# Mutating a nanobody at a helical surface of arsenate reductase

The surface covered by this nanobody lay on arsenate reductase from Anaeromyxobacter. It was mostly helical, with acidic side chains set around a small hydrophobic patch.

Target sequence: MSGEYVLWFDPRCSASRRALSLLRERGVEPALRRPLEEPPSADELAALLRALGLPARAVARRDEDEYQVLRLSDRTPEAELVEALAAHPRMLERPILVAGARAVLARPPERVLELLGPP

Starting nanobody: QVQLQESGGGLVEAGGSLRLSCLGSGLGISNWAMGWFRQAPGKEREFVASILSSGSFTNYADSVKGRFTISRDNAKNTVYLQMSSLKPEDTAVYYCAGASGGRPAVWGQGTQVTVSS

The predicted pose of the binder on its target:
């Protein structure tokens, strides 16, 4: 539908594929961003977190071995966790739908519908 | 495929210094999160230090803060642990570990550090 939507997406992730399907059923074709192929900068990730209204710990995948090798935790300072997620994007949770200054973590995938306006 | 090989272990007197190296072979470790761990006889393996792929963030166990420094040279595919003010309780086998891409962590074979009083 609009180029205003960007879906942060991993094709090997079932939640990502389901989020994309739900958008397409509503007539929306988002631009696809693949953070594993095109990692965000720390600044870009900080902007994403502001759009999400979430701290970095809320989008960190704690079961990844990078998380454990680095000994990241709930006490890791925000700026350091943002740098870690940008450097090791496998730890960044997806899918995430971005619509301008708004974003939603699509877990469950149906949350993408929250950003589709009523109009 | 990556393999990790530690070196630089040995016998050192308390108060002394030692530098461990961890060489990554194969595809290299420049994009890897890296860490040092240690295991004393009869004890569980414990975290010592870690470093981001960029080197911009490091983390240390409380027991080694101020005495140990982790660093990396990505051009040489090597991670270092500079140990100073060594104590007998630092005696352990030291392991290098690394992770990237959501694959299981890779561990080295370990290098023995023995600190005599």

All structures and effects on binding were computed, and none was tested experimentally. Numbering runs sequentially along each chain and follows no antibody scheme.

The binder's CDR2 loop initially covered target Leu70, Glu80, Glu83 and Ala84, while CDR1 reached Glu66, Leu70 and His88. CDR3 met target Asp65, Glu66, Val69 and Arg90, and the binder's framework residue Phe47 rested against target Arg71. Each design was made from the best design so far.

## Design 1: L52F

Binder Leu52, in CDR2, lay against target Leu70, Glu83 and Ala84. Predicted affinity after L52F was greatly reduced, and leucine was retained. Phenylalanine met the same residues, but binder Ala33 lost contact with target His88, suggesting that the rigid ring disturbed the neighboring fit.

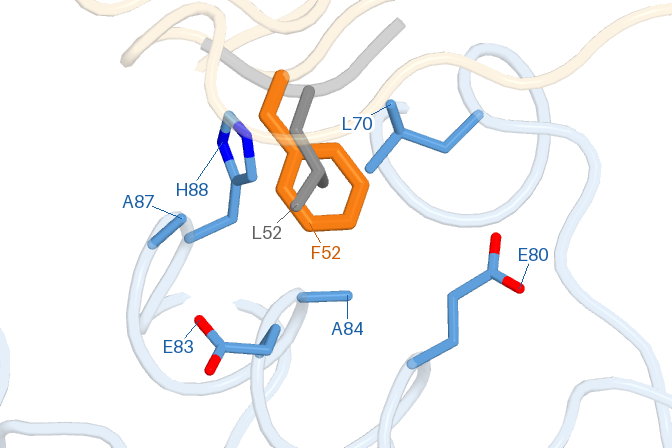
L52F is shown with the old side chain gray, the new one orange, and target Leu70, Glu80, Glu83, Ala84, Ala87 and His88 blue. Only one of the repeated predictions is pictured each time, with dashes for its possible hydrogen bonds; the description keeps to bonds found in a majority of the models.

## Design 2: W32Y

Binder Trp32, in CDR1, only grazed target His88. Judged against the starting design, W32Y made little difference to predicted binding and was not kept. Tyrosine touched the histidine just as lightly, so neither aromatic ring seemed to contribute much.

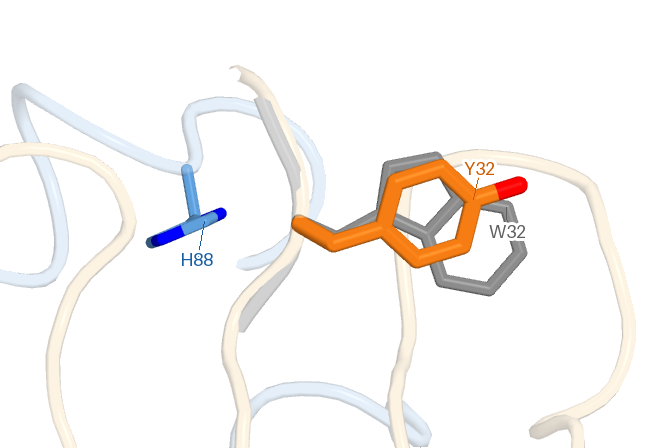
W32Y is shown beside target His88.

## Design 3: I51V and L52F

This design shortened binder Ile51, which brushed target Leu70, and again replaced Leu52 over target Leu70, Glu83 and Ala84. The variant had far lower computed affinity than the starting design and was discarded. Both new residues kept their predecessors' contacts. L52F alone could account for the loss, and the smaller neighbor evidently did not rescue it.

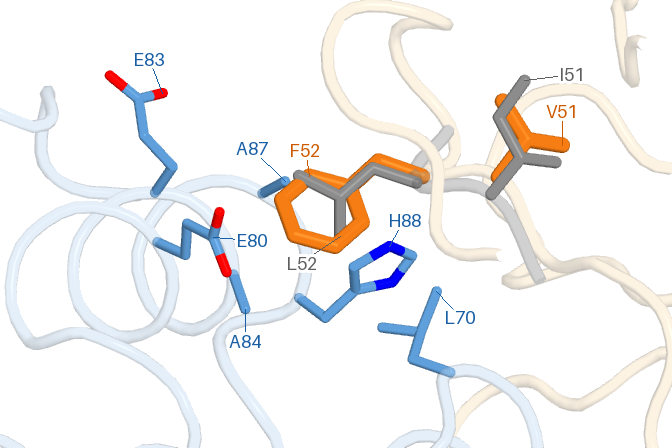
I51V and L52F are shown with target Leu70, Glu80, Glu83, Ala84, Ala87 and His88.

## Design 4: S50L and G98V

Binder Ser50, in CDR2, lay against target Leu70 and hydrogen-bonded to its backbone, while Gly98, in CDR3, skimmed target Val69. With S50L and G98V, the nanobody was predicted to bind much more loosely, and neither was kept. It could not be placed reliably on the target. Removing the hydroxyl or adding bulk at either site might have been responsible.

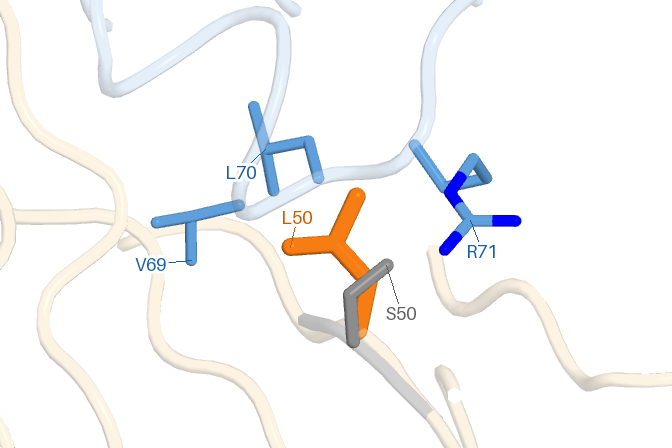
S50L is overlaid on the earlier design's pose, near target Val69, Leu70 and Arg71.

## Design 5: A99E

Binder Ala99, in CDR3, nestled against target Asp65, Glu66 and Val69. Modeled affinity after A99E fell sharply, so alanine stayed. No dependable binding arrangement emerged. Glutamate would bring a longer, negatively charged side chain toward two acidic residues, making repulsion and crowding plausible causes.

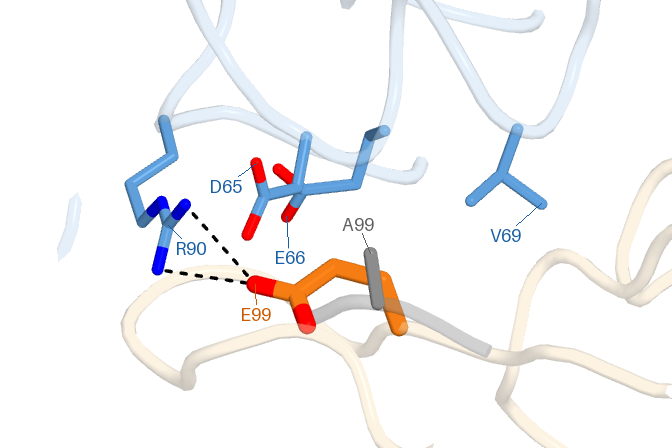
A99E is shown with target Asp65, Glu66, Val69 and Arg90.

## Design 6: S50V

Binder Ser50, the hydrogen-bond partner of the target Leu70 backbone, was next changed alone. Relative to the starting design, S50V greatly diminished predicted binding and was rejected. The variant's position on the target was uncertain. Valine, like leucine, is larger than serine and has no hydroxyl, so this site probably needed small size, polarity or both.

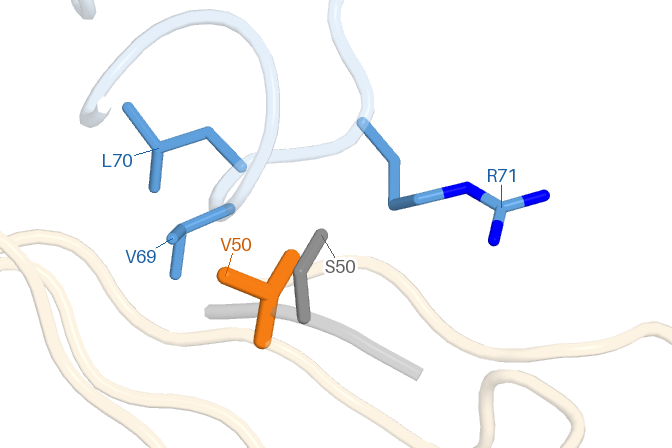
S50V is shown with target Val69, Leu70 and Arg71.

## Design 7: A99G and A105M

In CDR3, binder Ala99 contacted target Asp65, Glu66 and Val69, while binder Ala105 lay against Asp65 and offered it a backbone hydrogen bond. The A99G and A105M variant had far lower expected affinity and was dropped. Its model gave no trustworthy contacts. Glycine may have loosened the loop, or methionine may have crowded it, but the effects could not be separated.

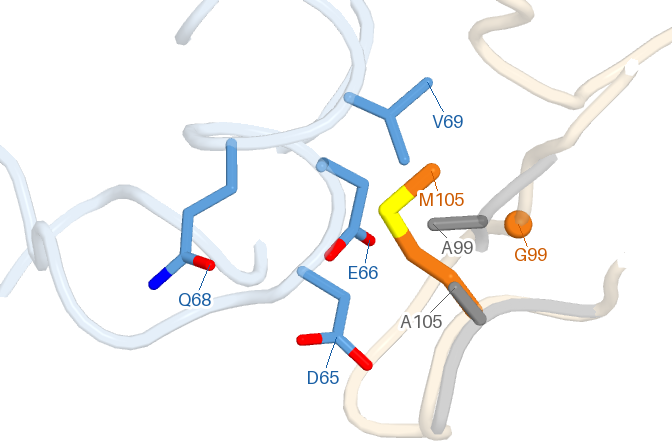
A99G and A105M are overlaid on the earlier design's pose, near target Asp65, Glu66, Gln68 and Val69.

## Design 8: S100G and R103E

Binder Ser100 and Arg103, both in CDR3, lightly touched target Glu66 and Asp65, respectively. With S100G and R103E, the nanobody was predicted to bind more tightly, and it became the best design so far.

Both contacts remained marginal, and binder Gly101 lost its backbone hydrogen bond to target Glu66, so the contacts did not explain the gain. Altered loop flexibility or charge might have helped, but neither mutation could be credited alone.

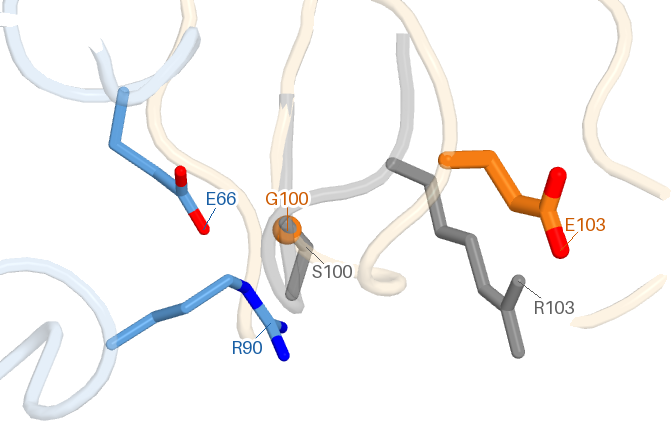
S100G and R103E are shown with target Glu66 and Arg90.

## Design 9: F57V

Binder Phe57, in CDR2, rested on target Glu80. Judged against design 8, F57V improved predicted binding and was carried forward. Valine contacted target Glu83 as well as Glu80. Glutamate has a short hydrocarbon stem beneath its charge, and a compact side chain may have settled against these stems more easily than the ring did.

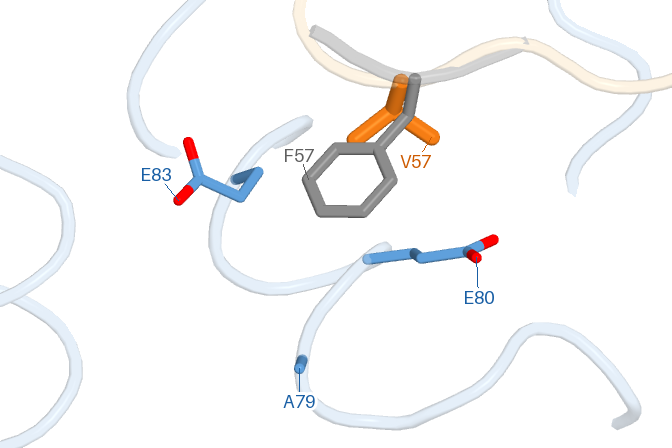
F57V is shown with target Ala79, Glu80 and Glu83.

## Design 10: L52I

Binder Leu52 still contacted target Leu70, Glu83 and Ala84. The L52I variant had higher computed affinity than design 9 and replaced it as the best design so far. Isoleucine preserved those contacts and also reached target Ala87 and His88. It matches leucine in size but branches closer to the backbone, so shape probably mattered here, as the contrast with the larger, flat phenylalanine also suggested.

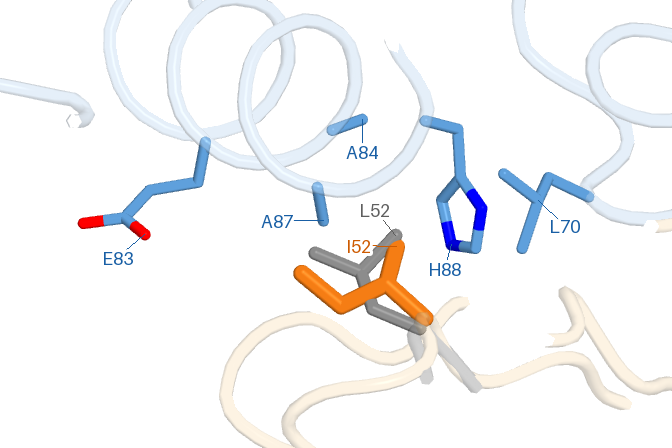
L52I is shown with target Leu70, Glu83, Ala84, Ala87 and His88.

## Design 11: A33I

Binder Ala33, in CDR1, sat against target Glu66, Leu70 and His88. Predicted affinity after A33I was reduced, and alanine was retained.

Isoleucine added contacts with target Val69 and Met91. Elsewhere, binder Phe37 met target Val69, binder Asn59 met target Leu72, and binder Ser53 gained a hydrogen bond to target His88. However, binder Ile52 lost target Glu83 and Ala87. The extra bulk probably shifted the interface at the expense of more valuable packing.

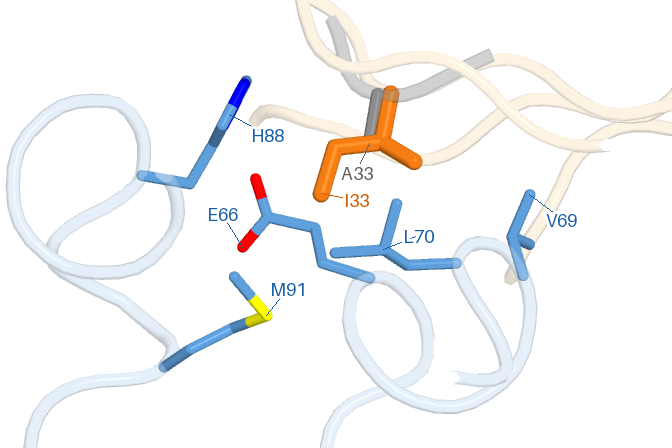
A33I is shown with target Glu66, Val69, Leu70, His88 and Met91.

## Design 12: G101Q

Binder Gly101, in CDR3, now made only glancing contact with target Arg90. Compared with design 10, G101Q left modeled binding essentially unchanged and was not adopted. Glutamine merely brushed target Glu66 and Arg90, suggesting that it found room but no firm partner.

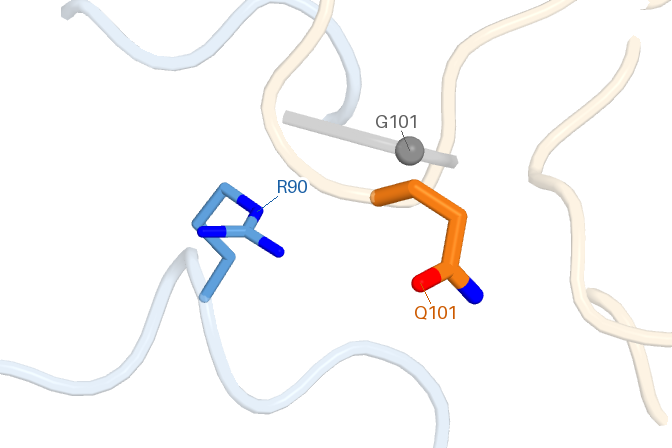
G101Q is shown beside target Arg90.

## Design 13: G35Y

Binder Gly35, in CDR1, lay just within reach of target Val69. The G35Y variant had far lower predicted affinity than the best design so far and was set aside. No reliable complex was obtained. A large ring in place of glycine probably crowded either the interface or the nanobody itself.

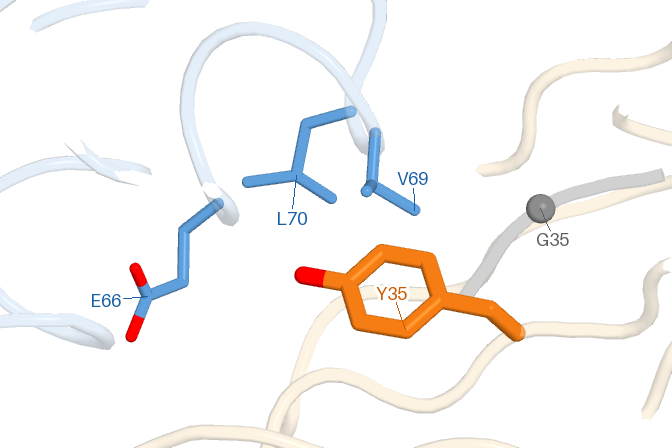
G35Y is shown with target Glu66, Val69 and Leu70.

## Design 14: G98N and A99W

In CDR3, binder Gly98 grazed target Val69, and binder Ala99 lay against target Asp65 and Glu66. With G98N and A99W, the nanobody was expected to bind much more loosely, and both were discarded. The new contacts could not be assigned with confidence. This stretch may have lain too close to the target for larger residues, although neither mutation was tested alone.

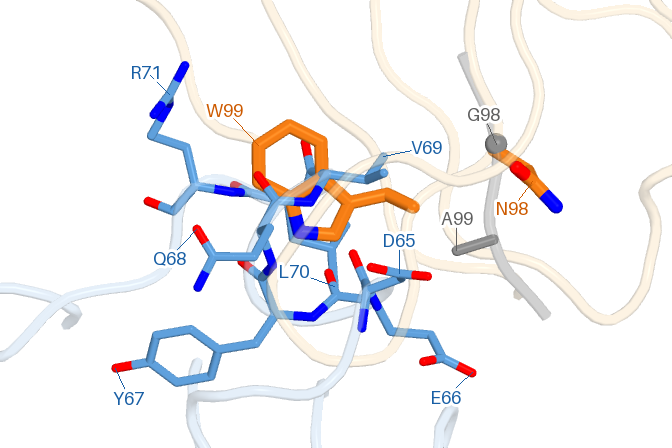
G98N and A99W are overlaid on the earlier design's pose, beside target Asp65 through Arg71.

## Design 15: N59Y and P104I

Binder Asn59, in CDR2, hydrogen-bonded to the backbone of target Leu70 and Arg71, while Pro104, in CDR3, scarcely met target Asp65. Computed affinity after N59Y and P104I was reduced, and neither was kept.

Tyrosine gave up the hydrogen bonds and lay against target Leu72 and Thr76, whereas isoleucine remained peripheral. The lost bonds were a plausible cause, but removing proline's constraint on the loop could also have contributed.

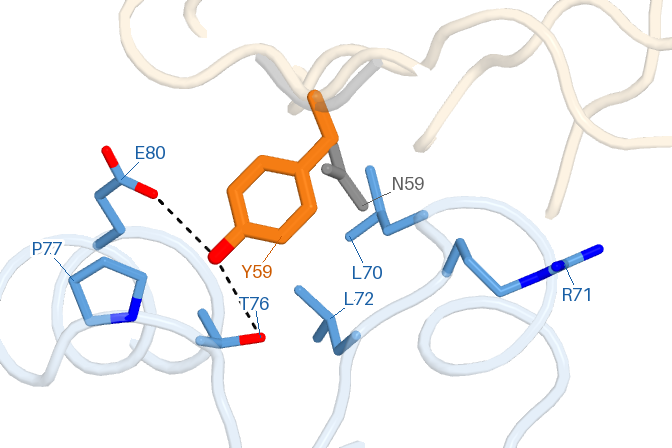
N59Y is shown with target Leu70, Arg71, Leu72, Thr76, Pro77 and Glu80.

## Design 16: I52F

Binder Ile52 spanned target Leu70, Glu83, Ala84, Ala87 and His88. Judged against the best design so far, I52F greatly diminished predicted binding, so isoleucine stayed. Phenylalanine lost Ala87 and His88, and binder Val57 lost target Glu83. As in design 1, the ring appeared to disrupt the packing around it.

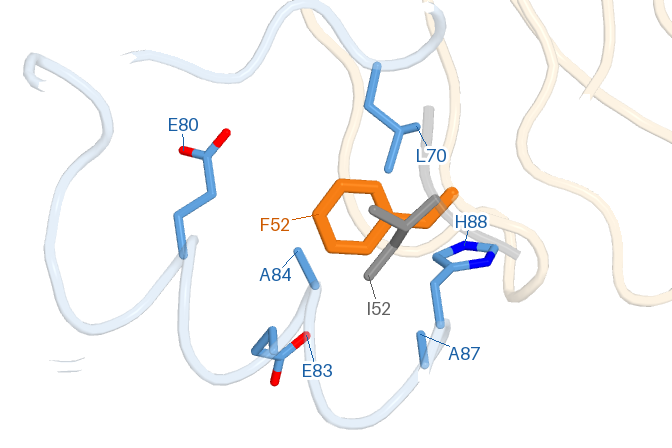
I52F is shown with target Leu70, Glu80, Glu83, Ala84, Ala87 and His88.

## Design 17: A33L

Binder Ala33, against target Glu66, Leu70 and His88, was this time changed to leucine. The variant had far lower modeled affinity than design 10 and was rejected.

Like isoleucine, leucine added target Val69 and Met91. Binder Phe37 gained target Val69 and Arg71, and binder Ser53 gained a hydrogen bond to target His88, but binder Ile52 again lost target Glu83 and Ala87. Bulk probably displaced CDR2 once more, though the contacts did not explain why leucine cost more than isoleucine.

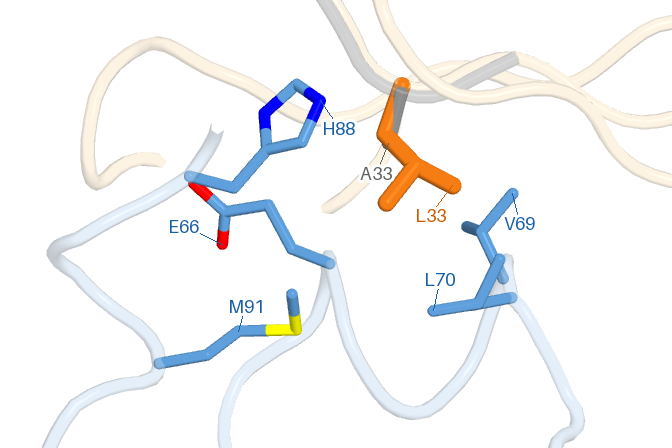
A33L is shown with target Glu66, Val69, Leu70, His88 and Met91.

## L52I, F57V, S100G and R103E together

Design 10 was the best overall and was predicted to bind far better than the starting nanobody.

Final sequence: QVQLQESGGGLVEAGGSLRLSCLGSGLGISNWAMGWFRQAPGKEREFVASIISSGSVTNYADSVKGRFTISRDNAKNTVYLQMSSLKPEDTAVYYCAGAGGGEPAVWGQGTQVTVSS

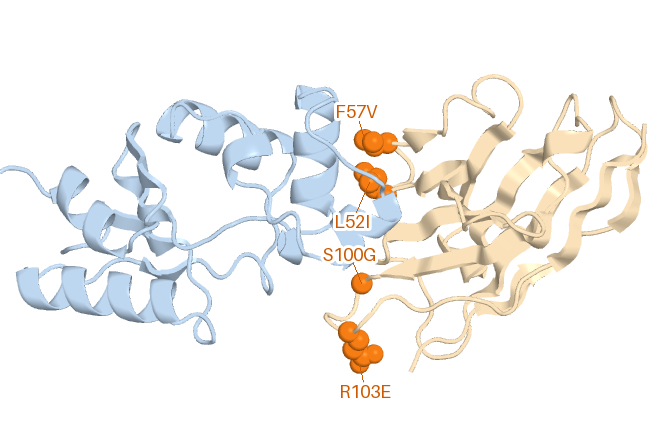
The final complex is shown with the target pale blue, the binder pale orange, and the mutated side chains as orange spheres.

The predictions favored a binder with compact, branched hydrophobic residues in CDR2: Ile52 against target Leu70 and the surface from Glu83 to His88, and Val57 against Glu80 and Glu83. Beside them, the binder's polar Ser50 and Asn59 hydrogen-bonded to the target backbone around Leu70 and Arg71, Phe47 supported target Arg71, and the Ser53 backbone bonded to target His88. Small residues suited the close approaches, with binder Ala33 against target Glu66, Leu70 and His88, and binder Ala99 and Ala105 at the acidic edge around Asp65. Binder Gly100 and Glu103 were favored as a pair.

The predictions disfavored phenylalanine at binder position 52, bulk at 33 or 35, a larger nonpolar residue at 50, and glutamate at 99. Changes at 59, 98, 104 and 105 also fared poorly, but were tested only alongside other mutations. On this surface, predicted affinity appeared to depend more on a close fit than on larger side chains or additional contacts.